The starting design was a 79-residue minibinder set against a polyketide cyclase from Kocuria. All structures and binding effects described here were predicted by computation rather than measured.

Target sequence: MAEDPEKQWQHSDSIDIVVEPEVLYDMVTNPKRIGEWSPICRGGEWKNSGTGKVGDVFTGRNVVGDVEWTTISEVLVADHPREFAWLVAPDLGGVARWSYIIEPTDNGSRLTETWHVLPTGREWLRKNRGEDAPDKRREAARRGIPETLAAIKRVAENEAANGC

Starting binder: MDEPLSEAERAFAEALEDMGVDPDDITEESTRKAVNAVFDKFGIDPFPEGFDVKLSGIDIGSPEGLAEMRARIRRHLRR

Here is the predicted structure of the unmutated complex.
């Protein structure tokens, strides 16, 4: 049975974290802290005195091997403490959408990280990166999202244990 | 001593060659396409906005950095 063609353009995963939703939201939406849990991004900054509201823009400094690049992202959703979503490369029309979704649990939170390539990004990838680019990008997300979630869990729970 | 091209630098040079682009004739568009080929080889997200990309510390989005990259490619491809 053929795989659903929409699955090549998206991935999500979840993890349970023993930290309250409000604390977790404030942590994961701070660009200056991204480097503490991202396998790729070394850190970021709000542009133009942004504070994490819809329409605010932040940068990310990224490294893989000897390739370094800066991403620019615009906040799409800032529904504290339940959802934070952003659009990568807004000036190109938005190539990818990421989100954190936070649901309360009996012992803390369930954090879901989502990623998917938007129609503009799909067209661009196939035209500019070749036919196997979707599979390579999806595989990177399938590895990276669980690593990021596990790192967020470690950072958040370690801070809660030390702060409390 | 002149260092060999890194994997990213070589991928960039190979992308230009595959497109038939002489290093002296690099444009913003051919740079963008070559960077995209490098990103694809390294399994990296879609090309970020602008040319704020460094290969082995060389900022190929600046005129100075691109000139340095062209010079390195010329030296290593010519032998």
């Amino acid at each position: 049975m053929a795989e659903d063609p929409e699955k090549q353009w998206q991935h999500s995963d979840s993890i349970d974290i023993v930290v309250e939703p409000e604390v977790l939201y404030d942590m994961v939406t701070n660009p200056k802290r991204i480097g503490e849990w991202s396998p790729i991004c070394r850190g970021g900054e709000w542009k133009n005195s942004g504070t994490g509201k819809v329409g605010d823009v932040f940068t990310g400094r990224n490294v893989v091997g000897d390739v370094e690049w800066t991403t620019i992202s615009e906040v799409l959703v800032a529904d504290h403490p339940r959802e934070f979503a952003w659009l990568v490369a807004p000036d190109l029309g938005g190539v990818a959408r990421w989100s954190y979704i936070i649901e309360p649990t009996d012992n803390g939170s369930r954090l879901t990280e989502t990623w998917h390539v938007l129609p503009t990004g799909r067209e661009w990838l196939r035209k500019n990166r070749g036919e196997d680019a979707p599979d390579k990008r999806r595989e990177a997300a399938r590895r990276g999202i669980p690593e990021t979630l596990a790192a967020i869990k470690r950072v958040a729970e370690n801070e809660a244990a030390n702060g409390c | 001593m002149d260092e060999p091209l890194s994997e990213a630098e070589r991928a960039f040079a190979e992308a230009l060659e595959d497109m038939g682009v002489d290093p002296d004739d690099i444009t913003e568009e051919s740079t963008r396409k070559a960077v995209n080929a490098v990103f694809d080889k390294f399994g990296i997200d879609p090309f970020p906005e602008g040319f704020d990309v460094k290969l082995s510390g060389i900022d190929i989005g600046s005129p100075e950095g691109l000139a340095e990259m062209r010079a390195r490619i010329r030296r290593h491809l010519r032998r």

The binder's backbone at D52, K54 and S56 paired with target T70, E68 and D66, as neighbouring strands do in a sheet. Binder F39 and F42, on helix 2, joined I44 and L55 over a hydrophobic patch formed by target V64, V67 and W69. Binder D40 and D45 made salt bridges to target K136 and R137, while binder E49 lay near a like charge, target D91. Each round modified the baseline, meaning the best design so far.

## Round 1: D45N/E49L/V53I

D45N/E49L/V53I scored below the starting design. In the binder loop, N45 still touched target R137 but exchanged the salt bridge for a backbone hydrogen bond. Binder L49 found no stable partner, and strand residue I53 only grazed the target, as valine had. The lost charge pair is a plausible cause, though it was not tested alone.

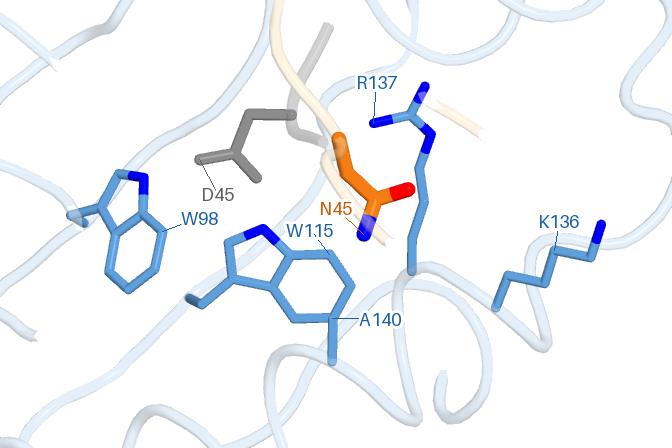
D45N beside target K136, R137 and A140, with the old side chain gray, the new one orange and target residues blue. In every panel, a dashed line is a polar contact in that particular model; a bond that most other predictions lack is treated as absent in the text.

## Round 2: E7R/E49Q

E7R/E49Q scored about level with the baseline and was not kept. Binder Q49 removed the like charge near target D91 and rested against target A89 and L92, while position 7 on helix 1 remained peripheral. Relieving an apparent repulsion brought no net gain here.

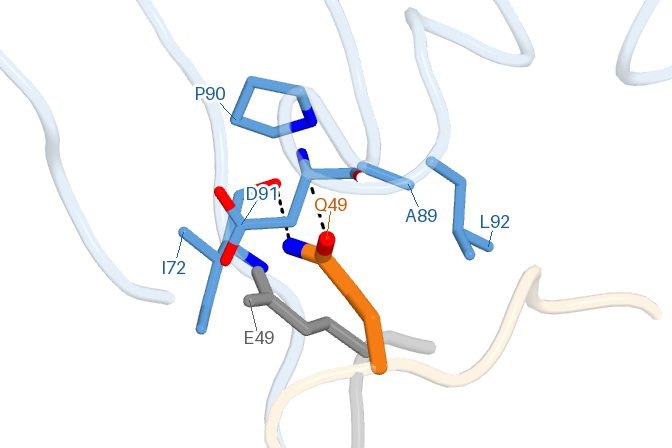
E49Q near target A89, D91 and L92.

## Round 3: A8I/F39Q

A8I/F39Q was predicted to weaken binding greatly, and the binder could not be placed reliably. Binder F39 had covered target V67 and W69, a surface poorly suited to polar glutamine. The bulkier isoleucine on helix 1 might also have crowded target D66 and V67.

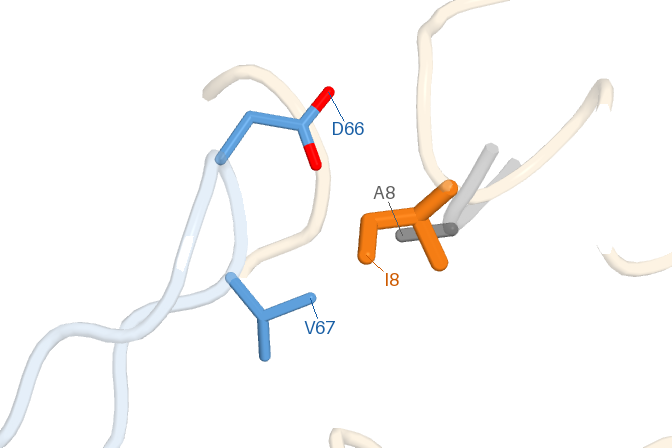
A8I beside target D66 and V67.

## Round 4: F42V/S56A

With F42V/S56A, predicted binding was essentially unchanged, and the baseline stayed. Binder positions 42 and 44 both lost contact with target V67, apparently at little cost. Binder A56 preserved the bond to target D66, since backbone pairing does not require serine's hydroxyl.

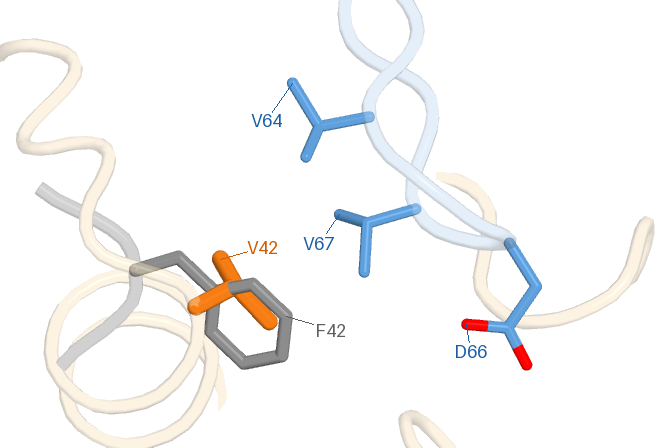
F42V near target V64, D66 and V67.

## Round 5: V38L/L55F

V38L/L55F scored far below the baseline and gave no dependable binding arrangement. Binder L55, on the strand, had rested on target V67, which binder V38 just reached from helix 2. Enlarging both may have overfilled this space, even though both stayed hydrophobic.

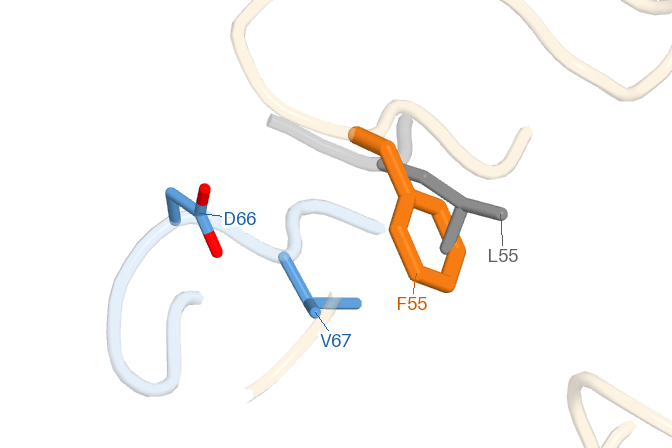
L55F beside target D66 and V67.

## Round 6: P48A/F51R

P48A/F51R was predicted to strengthen binding and became the baseline. Neither original loop residue had held a steady contact. Binder R51 now paired its backbone with target T70, lay against target T70 and I72, and formed a salt bridge with target D91. Binder A48 only brushed the target. The contacts point to arginine complementing an acidic site, although removing proline may also have helped the loop adjust.

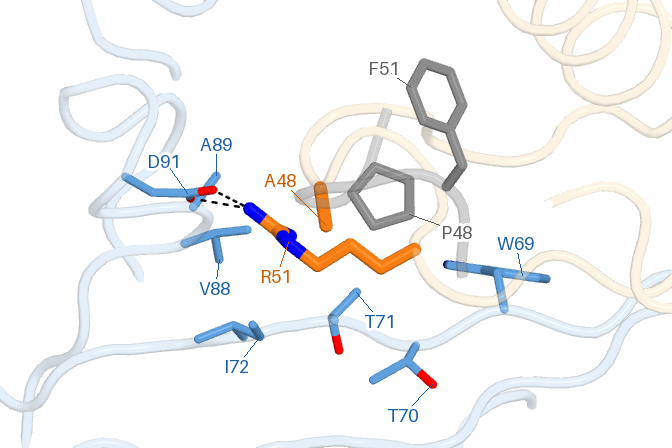
F51R and P48A with target T70, I72 and D91.

## Round 7: N36D/D52Y

N36D/D52Y scored below the new baseline. On helix 2, binder D36 gave up a hydrogen bond to target N128 for contact with target W124 and a backbone hydrogen bond to target R129. In the loop, Y52 touched target T70 without aspartate's hydrogen bond. Either lost bond could have contributed.

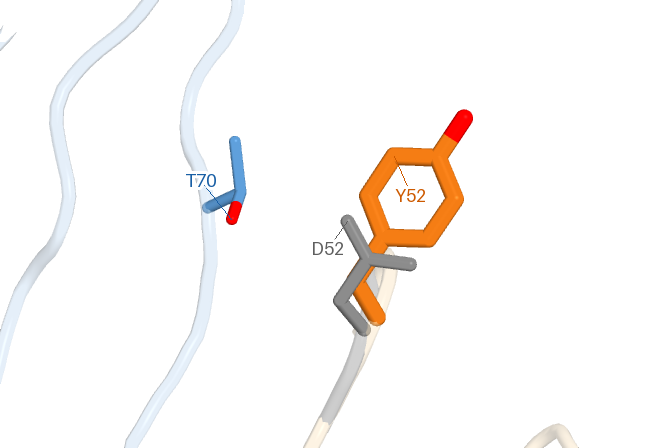
D52Y next to target T70.

## Round 8: P46A/G50V/D52Y

P46A/G50V/D52Y scored above the baseline, and all three loop changes were carried forward. Where P46 had skimmed the surface, binder A46 settled on target W69 and made a backbone hydrogen bond to target R129. Binder A48 also reached W69, while V50, like the glycine before it, had no regular partner.

This time binder Y52 paired its backbone with target T70 and touched target I72, taking over both roles from binder R51. The contrast with round 7 suggests that tyrosine's fit depended on the shape of the surrounding loop.

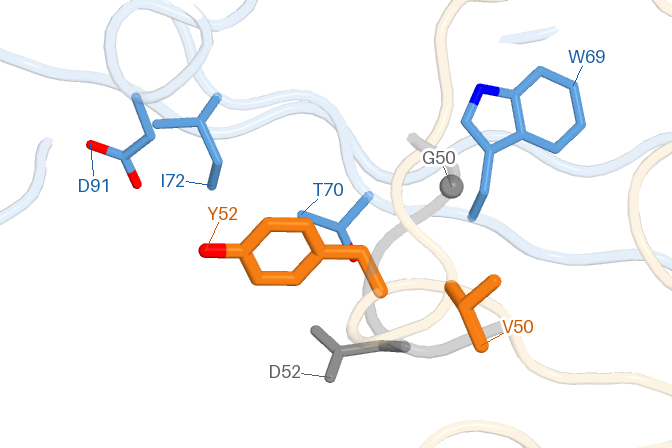
D52Y and G50V near target W69, T70 and I72.

## Round 9: S6T/A48V/Y52D

S6T/A48V/Y52D made no appreciable difference to predicted binding and was set aside. Binder T6 kept the hydrogen bond to target D66, and binder V48 stayed on target W69. Binder D52 lost tyrosine's packing but retained the backbone pairing with target T70, suggesting that this pairing mattered more than the ring.

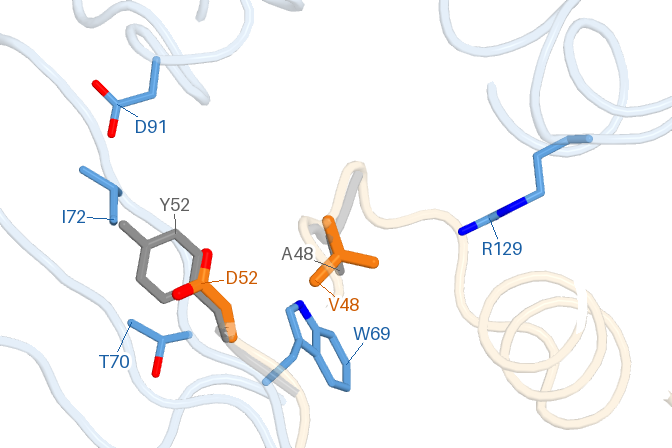
Y52D and A48V with target W69, T70 and I72.

## Round 10: D40T/K54H/S56K

D40T/K54H/S56K scored on a par with the baseline, which remained in place. Threonine at binder position 40 removed a salt bridge, by now made with target R129. Binder H54 and K56 maintained the backbone bonds to target E68 and D66, with packing lost at the first and gained at the second. That preserved pairing may explain the tolerance.

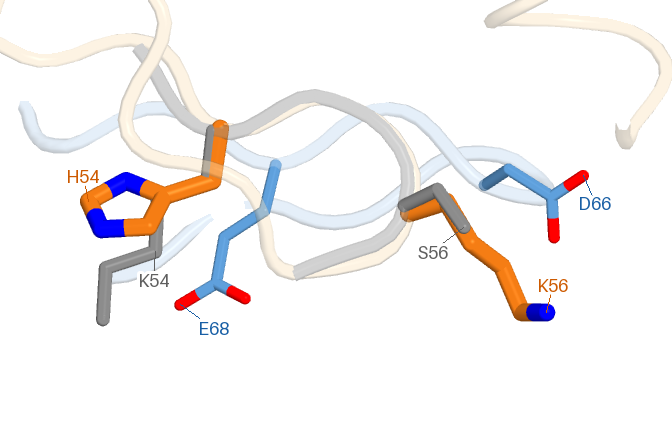
K54H and S56K beside target D66 and E68.

## Round 11: F42Y/K54F

For F42Y/K54F, the prediction was much weaker binding, with the binder sitting differently. Binder F42 had covered target V64 and V67, and binder K54 had paired with target E68; neither replacement held a contact. A hydroxyl could be costly to bury on that nonpolar patch, but the strand change may equally have contributed.

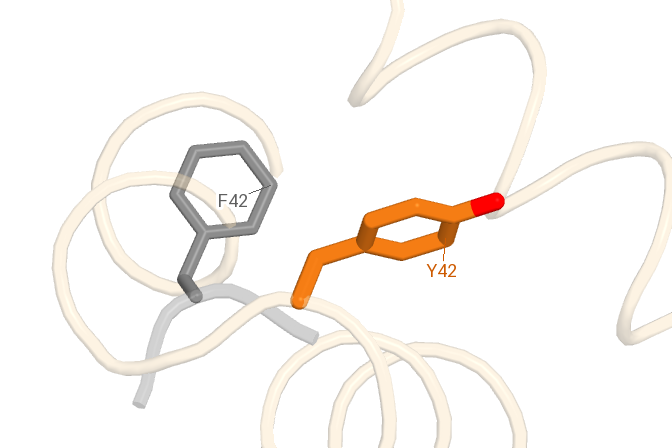
F42Y with the old binder laid onto the new pose, where no target residue is close enough to be drawn.

## Round 12: F47L/R51Q

F47L/R51Q was predicted to weaken binding. Binder F47 had nestled among target V95, V117, G121, W124 and L125, whereas the smaller leucine reached only V95 and W124. Neutral Q51 also lost the binder's salt bridge to target D91. Poorer filling and the missing charge pair are both reasonable explanations.

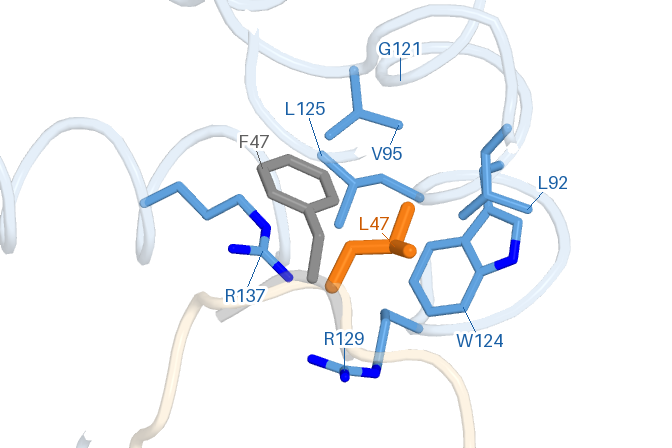
F47L among target V95, G121, W124 and L125.

## Round 13: A48G/E49R

A48G/E49R roughly matched the baseline and was not adopted. Binder G48 lost alanine's contact with target W69. Binder R49 stayed against target L92 and formed a salt bridge with target D91, while binder R51 lost its own. The second arginine therefore seemed to substitute for the first without adding to it.

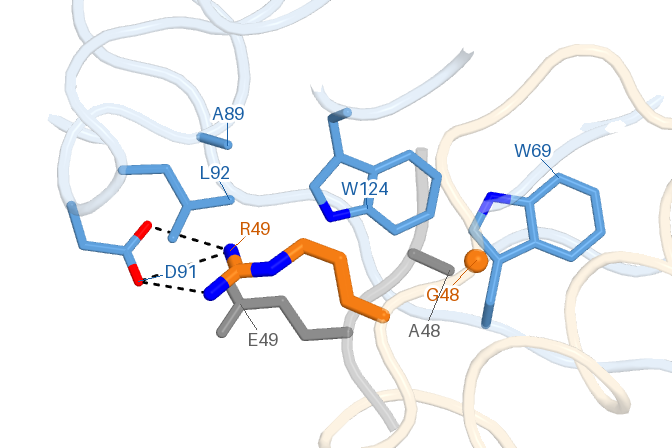
E49R and A48G near target W69, D91 and L92.

## Round 14: A48S/Y52S

A48S/Y52S scored below the baseline. Binder S48 remained on target W69 but brought a polar group to that aromatic surface. Binder S52 still hydrogen-bonded to target T70, yet lost both the backbone-to-backbone pairing and the contact with target I72. Aspartate had kept that pairing in round 9 without a net penalty, so its loss is a possible cause, alongside the polarity at 48.

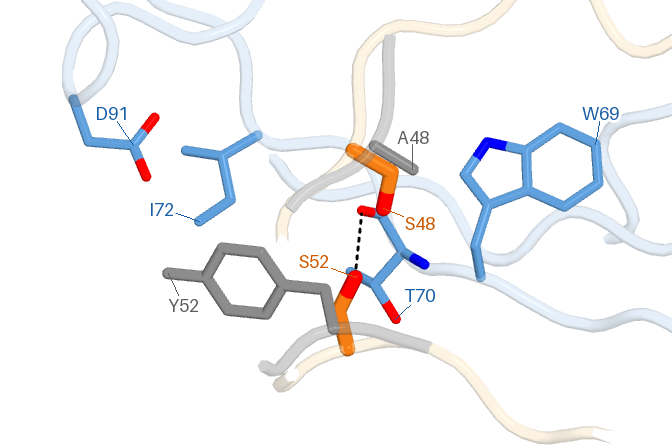
Y52S and A48S with target W69, T70 and I72.

## Round 15: S6D/F39W/K54Y

S6D/F39W/K54Y was predicted to weaken binding sharply, leaving the binder's placement uncertain. Binder S6 had hydrogen-bonded to target D66, which aspartate might repel. Tryptophan may have been too large against target V67 and W69, and tyrosine could have disturbed the strand beside target E68. These effects could not be separated.

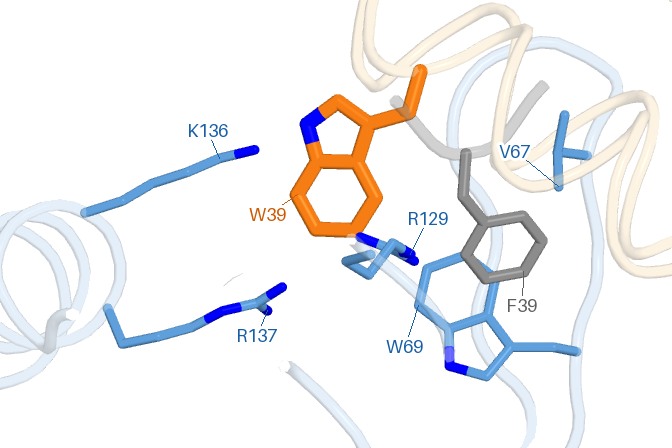
F39W near target V67 and W69, with the variant laid onto the earlier design's pose.

## Round 16: D40S/F42Y/R51Y

D40S/F42Y/R51Y scored far below the baseline, and no trustworthy complex emerged. The changes removed the binder's charged partners for target R129 and D91 and again put tyrosine at position 42. Losing binder D40 had been tolerated in round 10, so suspicion falls more on the other two changes.

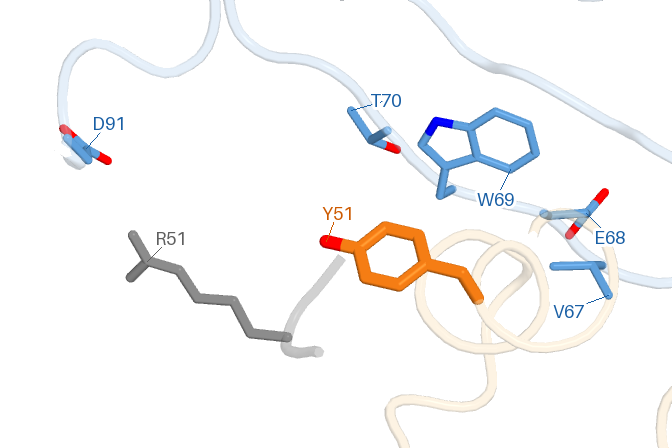
R51Y near target T70 and D91, with the variant laid onto the earlier design's pose.

## Round 17: R32P/F39K/D45N

Predicted binding fell steeply with R32P/F39K/D45N. Proline removed the hydrogen bond from binder position 32 to target N128 and may have distorted helix 2. Binder K39 left the hydrophobic patch and put a positive charge near target R129, which lost its bond to binder A46. Binder N45 kept the backbone hydrogen bond to target R137, making it the least obviously disruptive change.

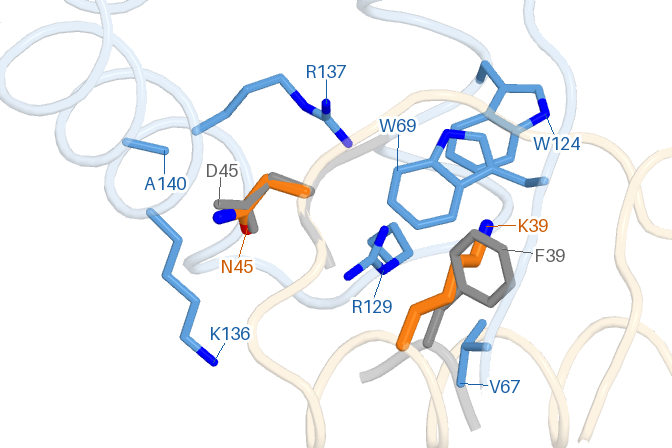
D45N and F39K with target V67, W69, R129 and R137.

## Round 18: F39L/A46M

F39L/A46M scored about the same as the baseline and did not replace it. Binder L39 lay against target R129 instead of V67 and W69. Binder M46 kept alanine's contacts and extended to target I40 and R137, perhaps offsetting the lost ring. Binder E7 also came near the like-charged target D66.

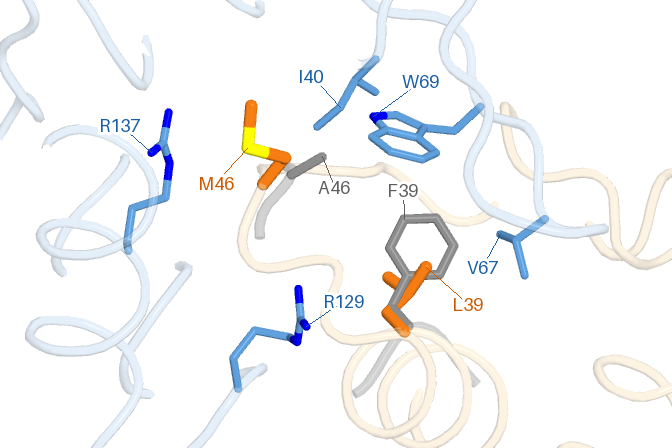
A46M and F39L among target I40, W69, R129 and R137.

## The final design and what the target favors

The best design was the baseline from round 8, carrying P46A/P48A/G50V/F51R/D52Y. It scored far above the start and had a confidently predicted interface, with every retained change in the loop between helix 2 and the strand.

Final binder: MDEPLSEAERAFAEALEDMGVDPDDITEESTRKAVNAVFDKFGIDAFAEVRYVKLSGIDIGSPEGLAEMRARIRRHLRR

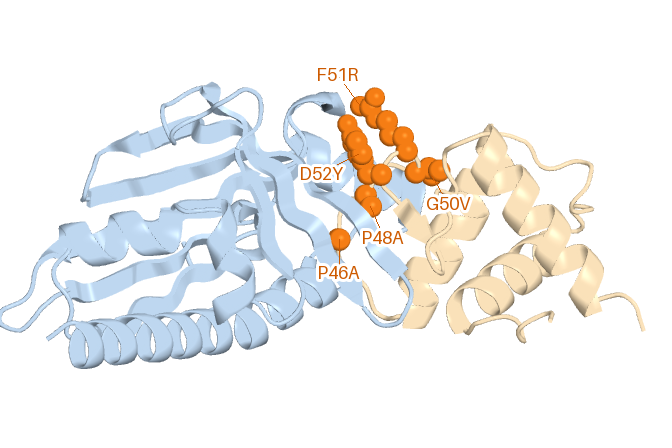
The final complex, with the target pale blue, the binder pale orange and side chains that differ from the start shown as orange spheres.

The predictions favor a binder whose backbone at 52, 54 and 56 pairs with target T70, E68 and D66. Several side chains served there while that pairing survived. In the binder loop, they favor phenylalanine at 47 to fill the site around target V95 and W124, nonpolar residues such as alanine at 46 and 48 beside target W69, and an arginine, as at 51, within reach of target D91. Binder positions 39, 42, 44 and 55 appear best kept hydrophobic over target V64, V67 and W69, with some room for smaller residues at 39 and 42.

Because changes always came in groups, the warnings are inferences. The predictions disfavor polar, charged or oversized residues at binder position 39, tyrosine at 42, phenylalanine or tyrosine at 54, and added bulk at 38 and 55 together. They also argue against putting proline at 32, replacing binder D45 with asparagine, or leaving target D91 without a positive partner.